# Antibody recognition of a bacterial heavy metal transport/detoxification protein

The antibody Fv covered two helical stretches and the adjoining loops of a bacterial heavy metal transport/detoxification protein, a surface of leucines, asparagines and acidic side chains. Structures and effects on binding alike were computed rather than measured, and are best read as plausible estimates.

Target sequence: MKFKVKNVNCINCVNLIKNSLQDEYGPIDIDLENKILNVNLQEEQLENFKNEIQDLGFEIVERI

Starting Fv: VH: EVQLVQSGRGLVRPGGSLRLSCAASGFTFSSVHESWVRQGPGMGLEWVSTIMIHPNLTYYVDSVKGRFTISRDNSKDTLFLHMTSLRAEDTAVYYCAKLYIDFPRNTYSYSWGQGTLVTVSS VL: DIVMTQSPSTLSASVGDRVTITCRASQSISNKLAWYQQKPGKAPKLLMYKASNLQTGVPSRFSGSGSGTEFTLTISSLQTDDFATYYCQKWQYRTLTFGPGTKVEIK

This is the structural model for those sequences.
């Protein structure tokens, strides 16, 4: 799944997301320039993933 | 290792103001968030406020919103809590805590200061 | 908001005992749980992070398990240095949510 994200403004933001969430959700790819996050989620994981992104201070704006 | 040194104790009357400080020393890698946690006499630990470094956002427990302000001096790696309109129930030991992550090694360090006693009493 | 609970609130034990402390979250927190030890007049000390990862310098008699809503801290053979209060904490970056604590006392 691909998402447009908000507040992901630097490499430390990318590193925080990866270090915090990859153990549970698998590899996370972040295009910092275009603010696009790619992760291989099952549909039942989507709500929890959004909540955990919000907990880190970031936001999923929309699914692409 | 990161060591955190806090400002000395404060005694204030209700309605008064106080600013706490917490300075980091020693080698550090990326700090990701910094928090104030308090403990009343004989009580458990209560989170008070957090400043996130990336993104730069602040959060407060409801009981202190509008009265307390968290901030930092990035050049000195020093965390502050500016407290106003203090109440008797704000009496506690205030701890600062900083989360450091070594991203290449995926290792975590959660450092705590020694605590600052704040007494709000008539 | 998430509520953390701990059981028991107080535990009496002897040196050498196996001690288990339980922490429950009101909703799933994945593996986002830390354990702290606190002695009177001292700052909390981190023991475990991400539920089961032992912090550097913490004795191997400490172990943690669980995910989702139920977590345990185990001391395999209690030592005199282990009489303290133990807190679980939701390891969340925006906020820190602590359990009420479990006091481990000498029997």
């Amino acid at each position: 799944m691909k998402f447009k994200v908000k507040n992901v403004n630097c490499i430390n933001c990318v590193n925080l997301i990866k270090n915090s969430l990859q153990d549970e959700y698998g590899p996370i790819d972040i295009d910092l320039e275009n603010k696009i996050l790619n992760v291989n989620l099952q549909e039942e994981q989507l709500e929890n993933f959004k909540n955990e992104i919000q907990d880190l201070g970031f936001e999923i704006v929309e699914r692409i | 290792e990161v060591q955190l040194v806090q400002s000395g104790r404060g005694l204030v009357r209700p309605g008064g103001s106080l600013r706490l400080s917490c300075a980091a020393s020693g080698f550090t890698f990326s700090s990701v968030h910094e928090s104030w946690v308090r403990q009343g006499p004989g009580m458990g630990l209560e989170w008070v406020s957090t400043i996130m470094i990336h993104p730069n956002l602040t959060y407060y427990v409801d009981s202190v919103k509008g009265r307390f302000t968290i901030s930092r001096d990035n050049s000195k790696d020093t965390l502050f809590l500016h407290m106003t309109s203090l109440r008797a129930e704000d009496t506690a030991v205030y701890y600062c805590a900083k989360l450091y992550i070594d991203f290449p090694r995926n290792t975590y360090s959660y450092s705590w200061g020694q605590g600052t006693l704040v007494t709000v009493s008539s | 908001d998430i509520v953390m609970t701990q059981s028991p609130s107080t535990l009496s034990a002897s040196v050498g005992d196996r001690v288990t402390i339980t922490c429950r979250a009101s909703q799933s927190i994945s593996n986002k749980l830390a354990w702290y030890q606190q002695k009177p007049g001292k700052a909390p000390k981190l023991l475990m992070y991400k539920a089961s990862n032992l912090q550097t310098g913490v004795p191997s008699r400490f172990s943690g398990s669980g995910s989702g809503t139920e977590f345990t801290l185990t001391i395999s053979s209690l030592q005199t240095d282990d009489f303290a209060t133990y807190y679980c904490q939701k390891w969340q970056y925006r906020t820190l949510t602590f359990g009420p604590g479990t006091k481990v006392e000498i029997k």

Numbering is sequential along each chain. The prefixes H: and L: mark the antibody's heavy and light chains; target residues have none. Initially, the heavy chain lay over N12 to N19 and L56 to F58, while the light chain reached D23, E24, E52 and D55. Each mutant was made from, and compared with, the current lead, at first the starting Fv.

## 1. CDR-H2 and CDR-L3

The combination of H:M52F, H:L57F and L:Q92T ranked lower than the starting Fv. H:M52 had rested against L56 and G57, H:L57 against G57, and L:Q92 had hydrogen-bonded to D55. The mutant could not be placed reliably, so crowding by the two rings remained conjecture.

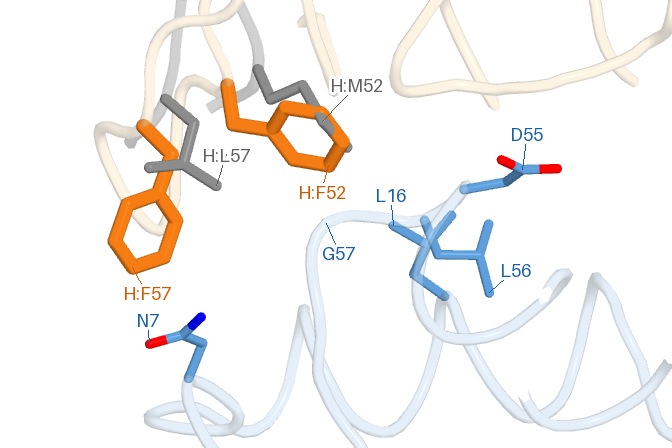
H:M52F and H:L57F near N7, L16 and D55 to G57, with old side chains gray, new ones orange and target residues blue. Throughout, dashed lines are the polar contacts of just the one model drawn; the discussion ignores those that don't recur across predictions.

## 2. A CDR-L1 lysine

Predicted affinity fell sharply with L:K32N. The lysine had formed a salt bridge with E52 and a hydrogen bond to the S20 backbone. No dependable complex emerged, but the short, neutral asparagine presumably lacked the necessary reach and charge.

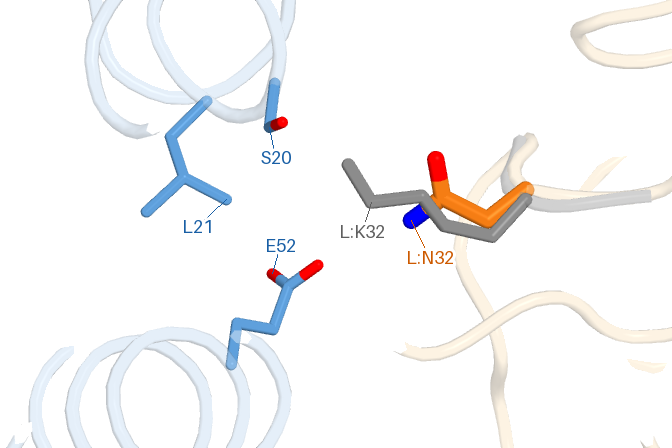
L:K32N overlaid on the earlier pose, beside S20, L21 and E52.

## 3. CDR-H1 and CDR-L3

A mutant carrying H:V32E, H:H33Y and L:Q92E came out behind in the prediction. H:Y33 gained contact with L16 and L56, but H:E32 lost the valine's packing on L16, and H:P55 left G57 and F58. L:E92 also placed a negative charge beside D55, a likely source of repulsion.

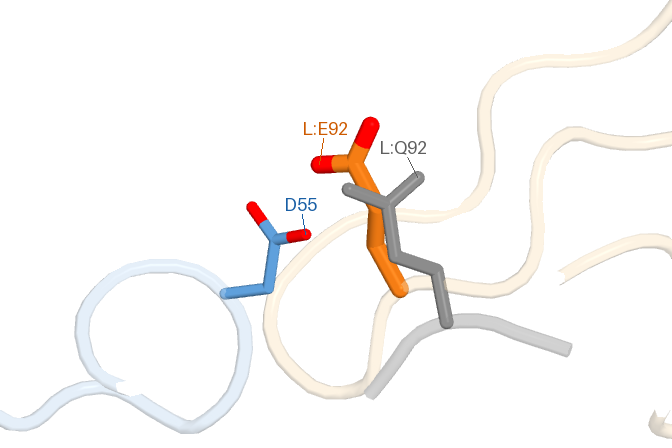
L:Q92E beside D55.

## 4. A CDR-L3 tyrosine

L:Y93F was predicted to be neutral and was not retained. The hydrogen bond to S20 disappeared, as did that between L:Q92 and D55. The phenylalanine stayed against L16 and L56 and added packing and a backbone hydrogen bond with D55, perhaps balancing those losses.

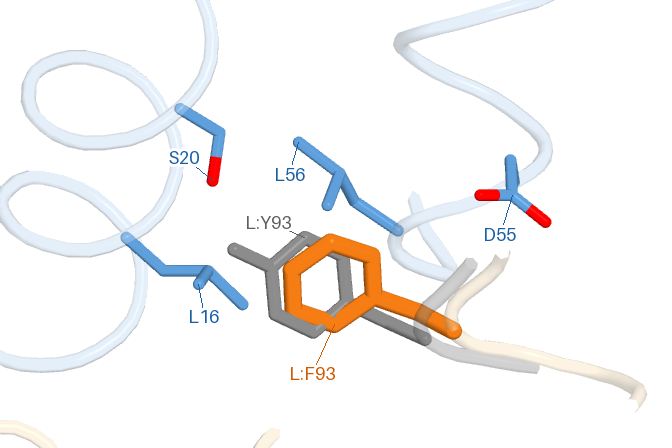
L:Y93F among L16, S20, D55 and L56.

## 5. CDR-H3 and the light chain

Together, H:F103L, L:K32L and L:Q92Y ranked far lower. They replaced the ring lying on N15, L16 and N19, the lysine paired with E52, and the amide bonded to D55. No reliable pose was obtained; judging from mutant 2, losing the lysine may have been enough.

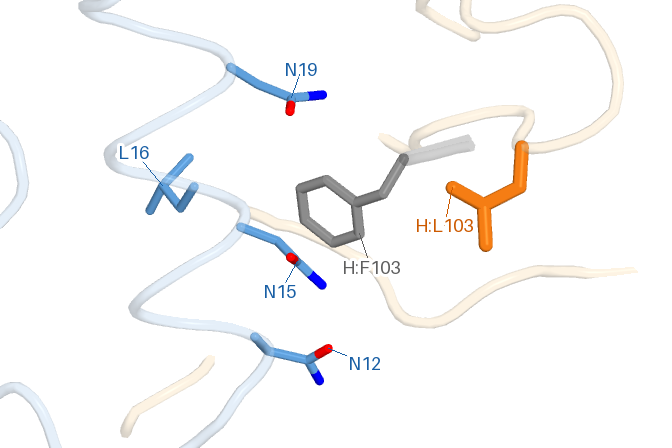
H:F103L overlaid on the earlier pose, with N12, N15, L16 and N19.

## 6. CDR-H2 with the CDR-L3 tyrosine

With H:P55V, H:L57K and L:Y93F, the Fv was predicted to bind better and became the current lead. H:V55 kept the proline's contacts with G57 and F58, though not N7, and H:K57 hydrogen-bonded to the G57 backbone. Neighbouring H:H54 gained L16, F58 and a bond to the L56 backbone. L:F93 behaved as before, while L:Q92 lost contact with D55. Since L:Y93F alone had been neutral, the CDR-H2 pair probably contributed.

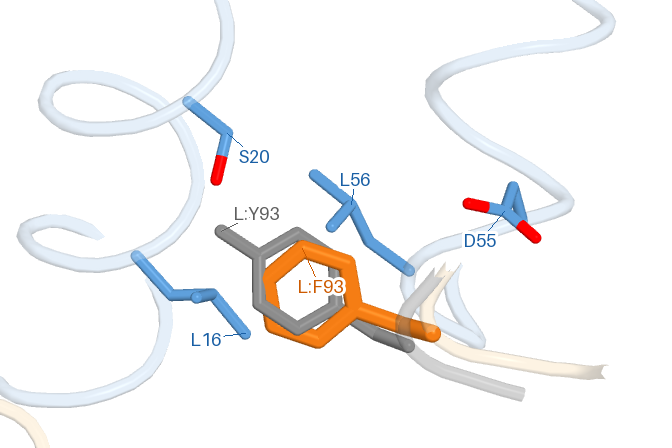
L:Y93F in the triple mutant, with L16, S20, D55 and L56.

## 7. A CDR-H2 histidine

Predicted affinity rose with H:H54Y, which was carried forward. The tyrosine gave up F58 and the bond to the L56 backbone, lying instead across N12, C13 and L16. Its larger ring apparently suited this helical face.

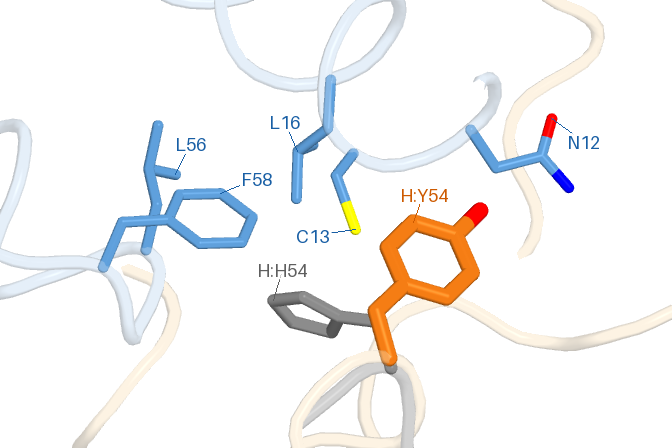
H:H54Y with N12, C13, L16, L56 and F58.

## 8. Three CDR-H3 positions

The set H:I101V, H:F103S and H:Y108I was predicted to be strongly deleterious. H:V101 settled against N15 and L16, but H:S103 offered only a hydrogen bond to N15 where the ring had spanned N12, N15, L16 and N19. H:I108 touched N19 without the tyrosine's hydrogen bond, and H:K57 lost its bond to G57. Reduced aromatic coverage was a plausible cause.

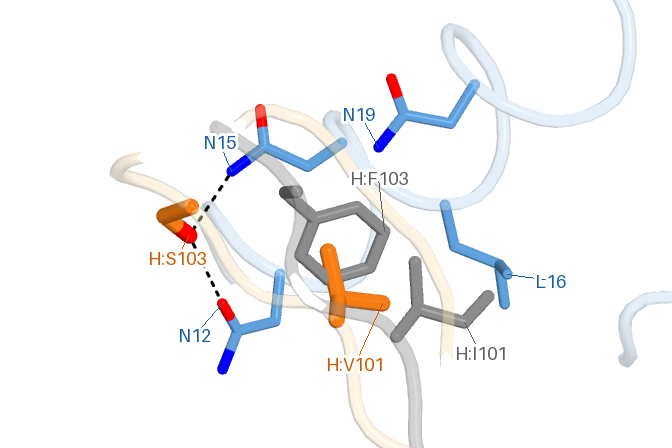
H:F103S and H:I101V against N12, N15, L16 and N19.

## 9. CDR-H1, CDR-H3 and CDR-L3

Combining H:H33Q, H:Y108R and L:T95I gave a mutant that ranked higher and became the current lead. H:R108 preserved the hydrogen bond to N19, while the other two positions made no persistent target contact before or after. Elsewhere, L:R94 gained a salt bridge with D55 and L:S30 lost its bond to E24. The benefit may have been indirect and could not be assigned to one change.

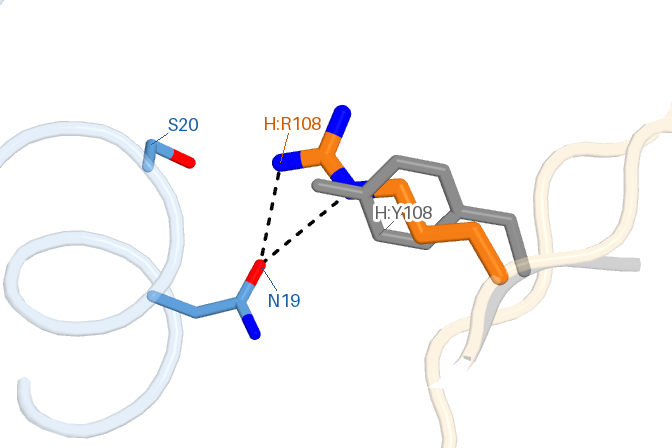
H:Y108R near N19 and S20.

## 10. A valine and two amides

H:V32Q, H:N106D and L:Q92L came out far behind in the prediction. H:D106 still bonded to N19, and L:L92 lay against D55, as the glutamine did in the current lead. However, H:Q32 only grazed L16, H:Y54 lost that leucine and H:F103 lost N12, suggesting looser packing over the helix.

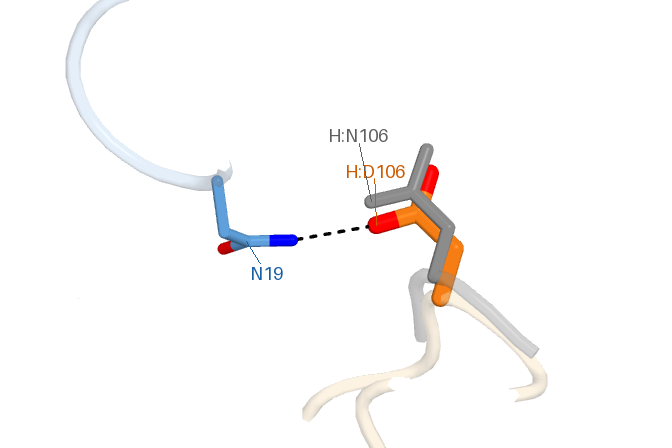
H:N106D beside N19.

## 11. CDR-H2 and CDR-L2

The mutant bearing H:M52A, H:Y54H and L:K50H was predicted to bind much worse. It shortened the side chain covering L56, reversed the favorable change of mutant 7 and removed the lysine paired with D23. Any of these could have mattered, and the pose was too uncertain to interpret.

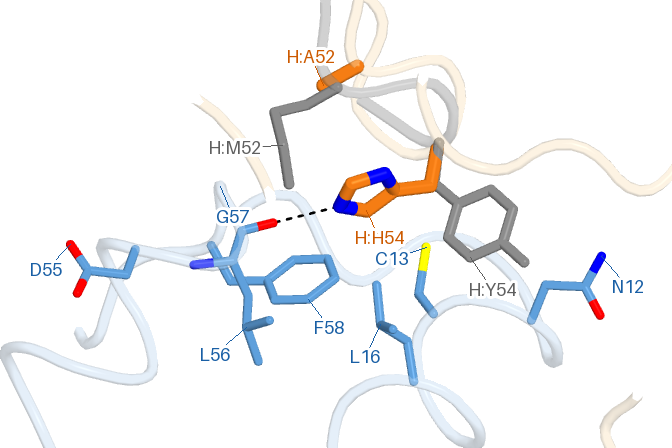
H:Y54H and H:M52A with N12, C13, L16 and D55 to F58.

## 12. A CDR-L2 asparagine

L:N53T left predicted affinity essentially unchanged and was not kept. Neither side chain consistently touched the target, which probably explained the tolerance.

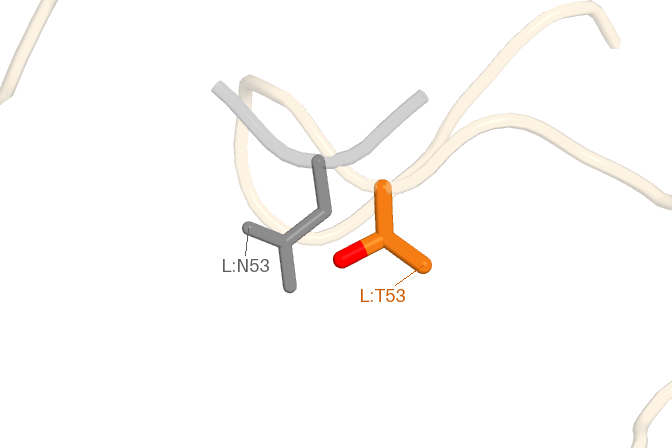
L:N53T, with no target residue close enough to show.

## 13. Arginines in CDR-H3 and CDR-L3

H:R105N, H:R108S and L:Q92R ranked about level with the current lead, which stayed in place. Position H:105 remained out of steady contact, H:S108 lost the bond to N19, and L:R92 added a salt bridge with D55. The gain and loss may have cancelled, or both may have been minor.

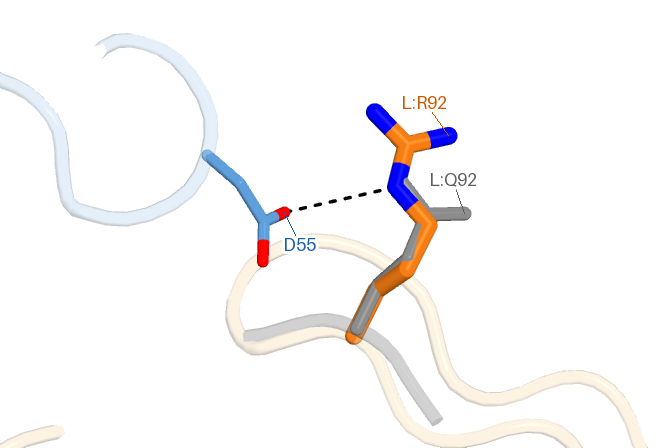
L:Q92R beside D55.

## 14. CDR-H2, CDR-H3 and CDR-L3

With H:K57R, H:R108L and L:Q92F, predicted affinity fell steeply. H:R57 lost the bond to the G57 backbone despite keeping its charge, and H:L108 left N19. L:F92 rested on D55, but L:F93 no longer did. Because mutant 13 had tolerated losing the N19 bond, that loss alone seemed an insufficient explanation.

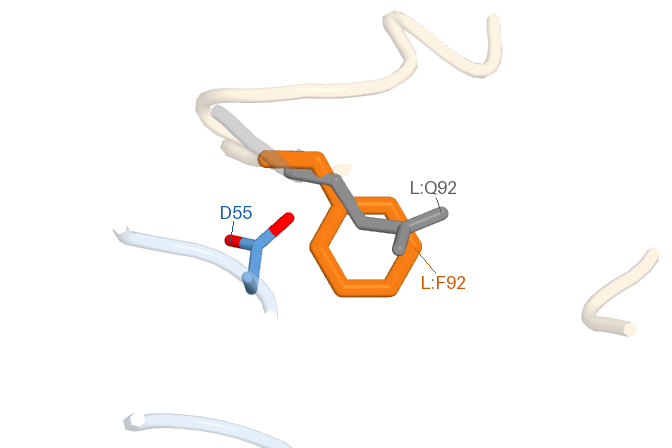
L:Q92F beside D55.

## 15. A CDR-H3 phenylalanine

On its own, H:F103S ranked far lower. Serine merely brushed N15 and N19 where the ring had covered N12, N15, L16 and N19, and H:N106 lost its bond to N19. The ring therefore seemed both to supply packing and to support the loop.

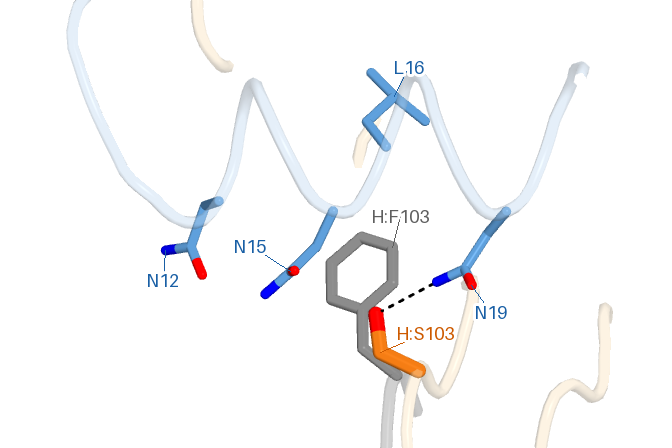
H:F103S facing N12, N15, L16 and N19.

## 16. CDR-H1 and the light chain

Jointly, H:V32L, L:S30A and L:R94E were predicted to be highly deleterious. H:V32 had contacted L16, L:S30 had scarcely reached E24, and L:R94 had lain along Q54 and paired with D55. Charge reversal beside that aspartate was a likely contributor, although no trustworthy pose was available.

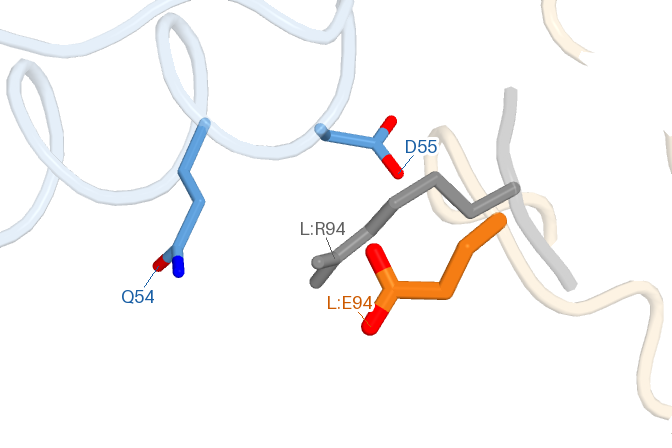
L:R94E overlaid on the earlier pose, near Q54 and D55.

## 17. Basic and aromatic positions

The changes H:K57R, H:F103N and L:R94F came out far behind in the prediction. The pose shifted, leaving only glancing contacts at all three positions. The G57 backbone bond, the aromatic cover over L16 and the D55 salt bridge were all lost, so their contributions could not be separated.

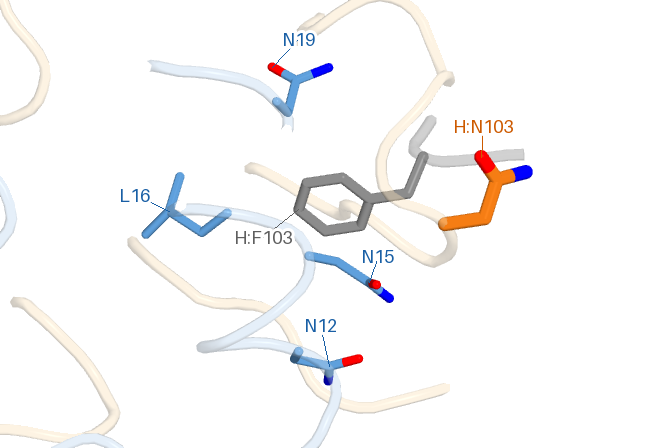
H:F103N facing N12, N15, L16 and N19.

## The preferred interface

Mutant 9 was the best design overall and ranked far higher than the starting Fv. It carried H:H33Q, H:H54Y, H:P55V, H:L57K, H:Y108R, L:Y93F and L:T95I.

Final Fv: VH: EVQLVQSGRGLVRPGGSLRLSCAASGFTFSSVQESWVRQGPGMGLEWVSTIMIYVNKTYYVDSVKGRFTISRDNSKDTLFLHMTSLRAEDTAVYYCAKLYIDFPRNTRSYSWGQGTLVTVSS VL: DIVMTQSPSTLSASVGDRVTITCRASQSISNKLAWYQQKPGKAPKLLMYKASNLQTGVPSRFSGSGSGTEFTLTISSLQTDDFATYYCQKWQFRILTFGPGTKVEIK

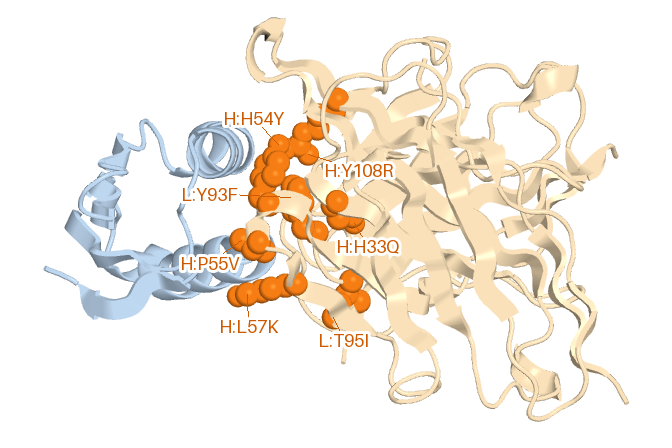
The final complex, with the target pale blue, the binder pale orange and side chains differing from the start as orange spheres.

The predictions favored aromatic cover over the helix around L16, with single changes supporting phenylalanine at H:103 and tyrosine at H:54. Nonpolar H:V32, H:M52, H:V55 and L:F93 completed the packing on L16 and L56 to F58, although tyrosine served about equally at L:93. H:K57 bonded to the G57 backbone, and H:N106 and H:R108 to N19.

Along the acidic edge, the predictions favored positive side chains: L:K32 facing E24 and E52, L:K50 facing D23, and L:R94 facing D55. Of these, only L:K32 was tested alone. The clearest things to avoid were a small polar residue at H:103 and loss of the L:32 lysine. Combined changes argued more tentatively against polar residues at H:32, arginine at H:57 and negative charge beside D55.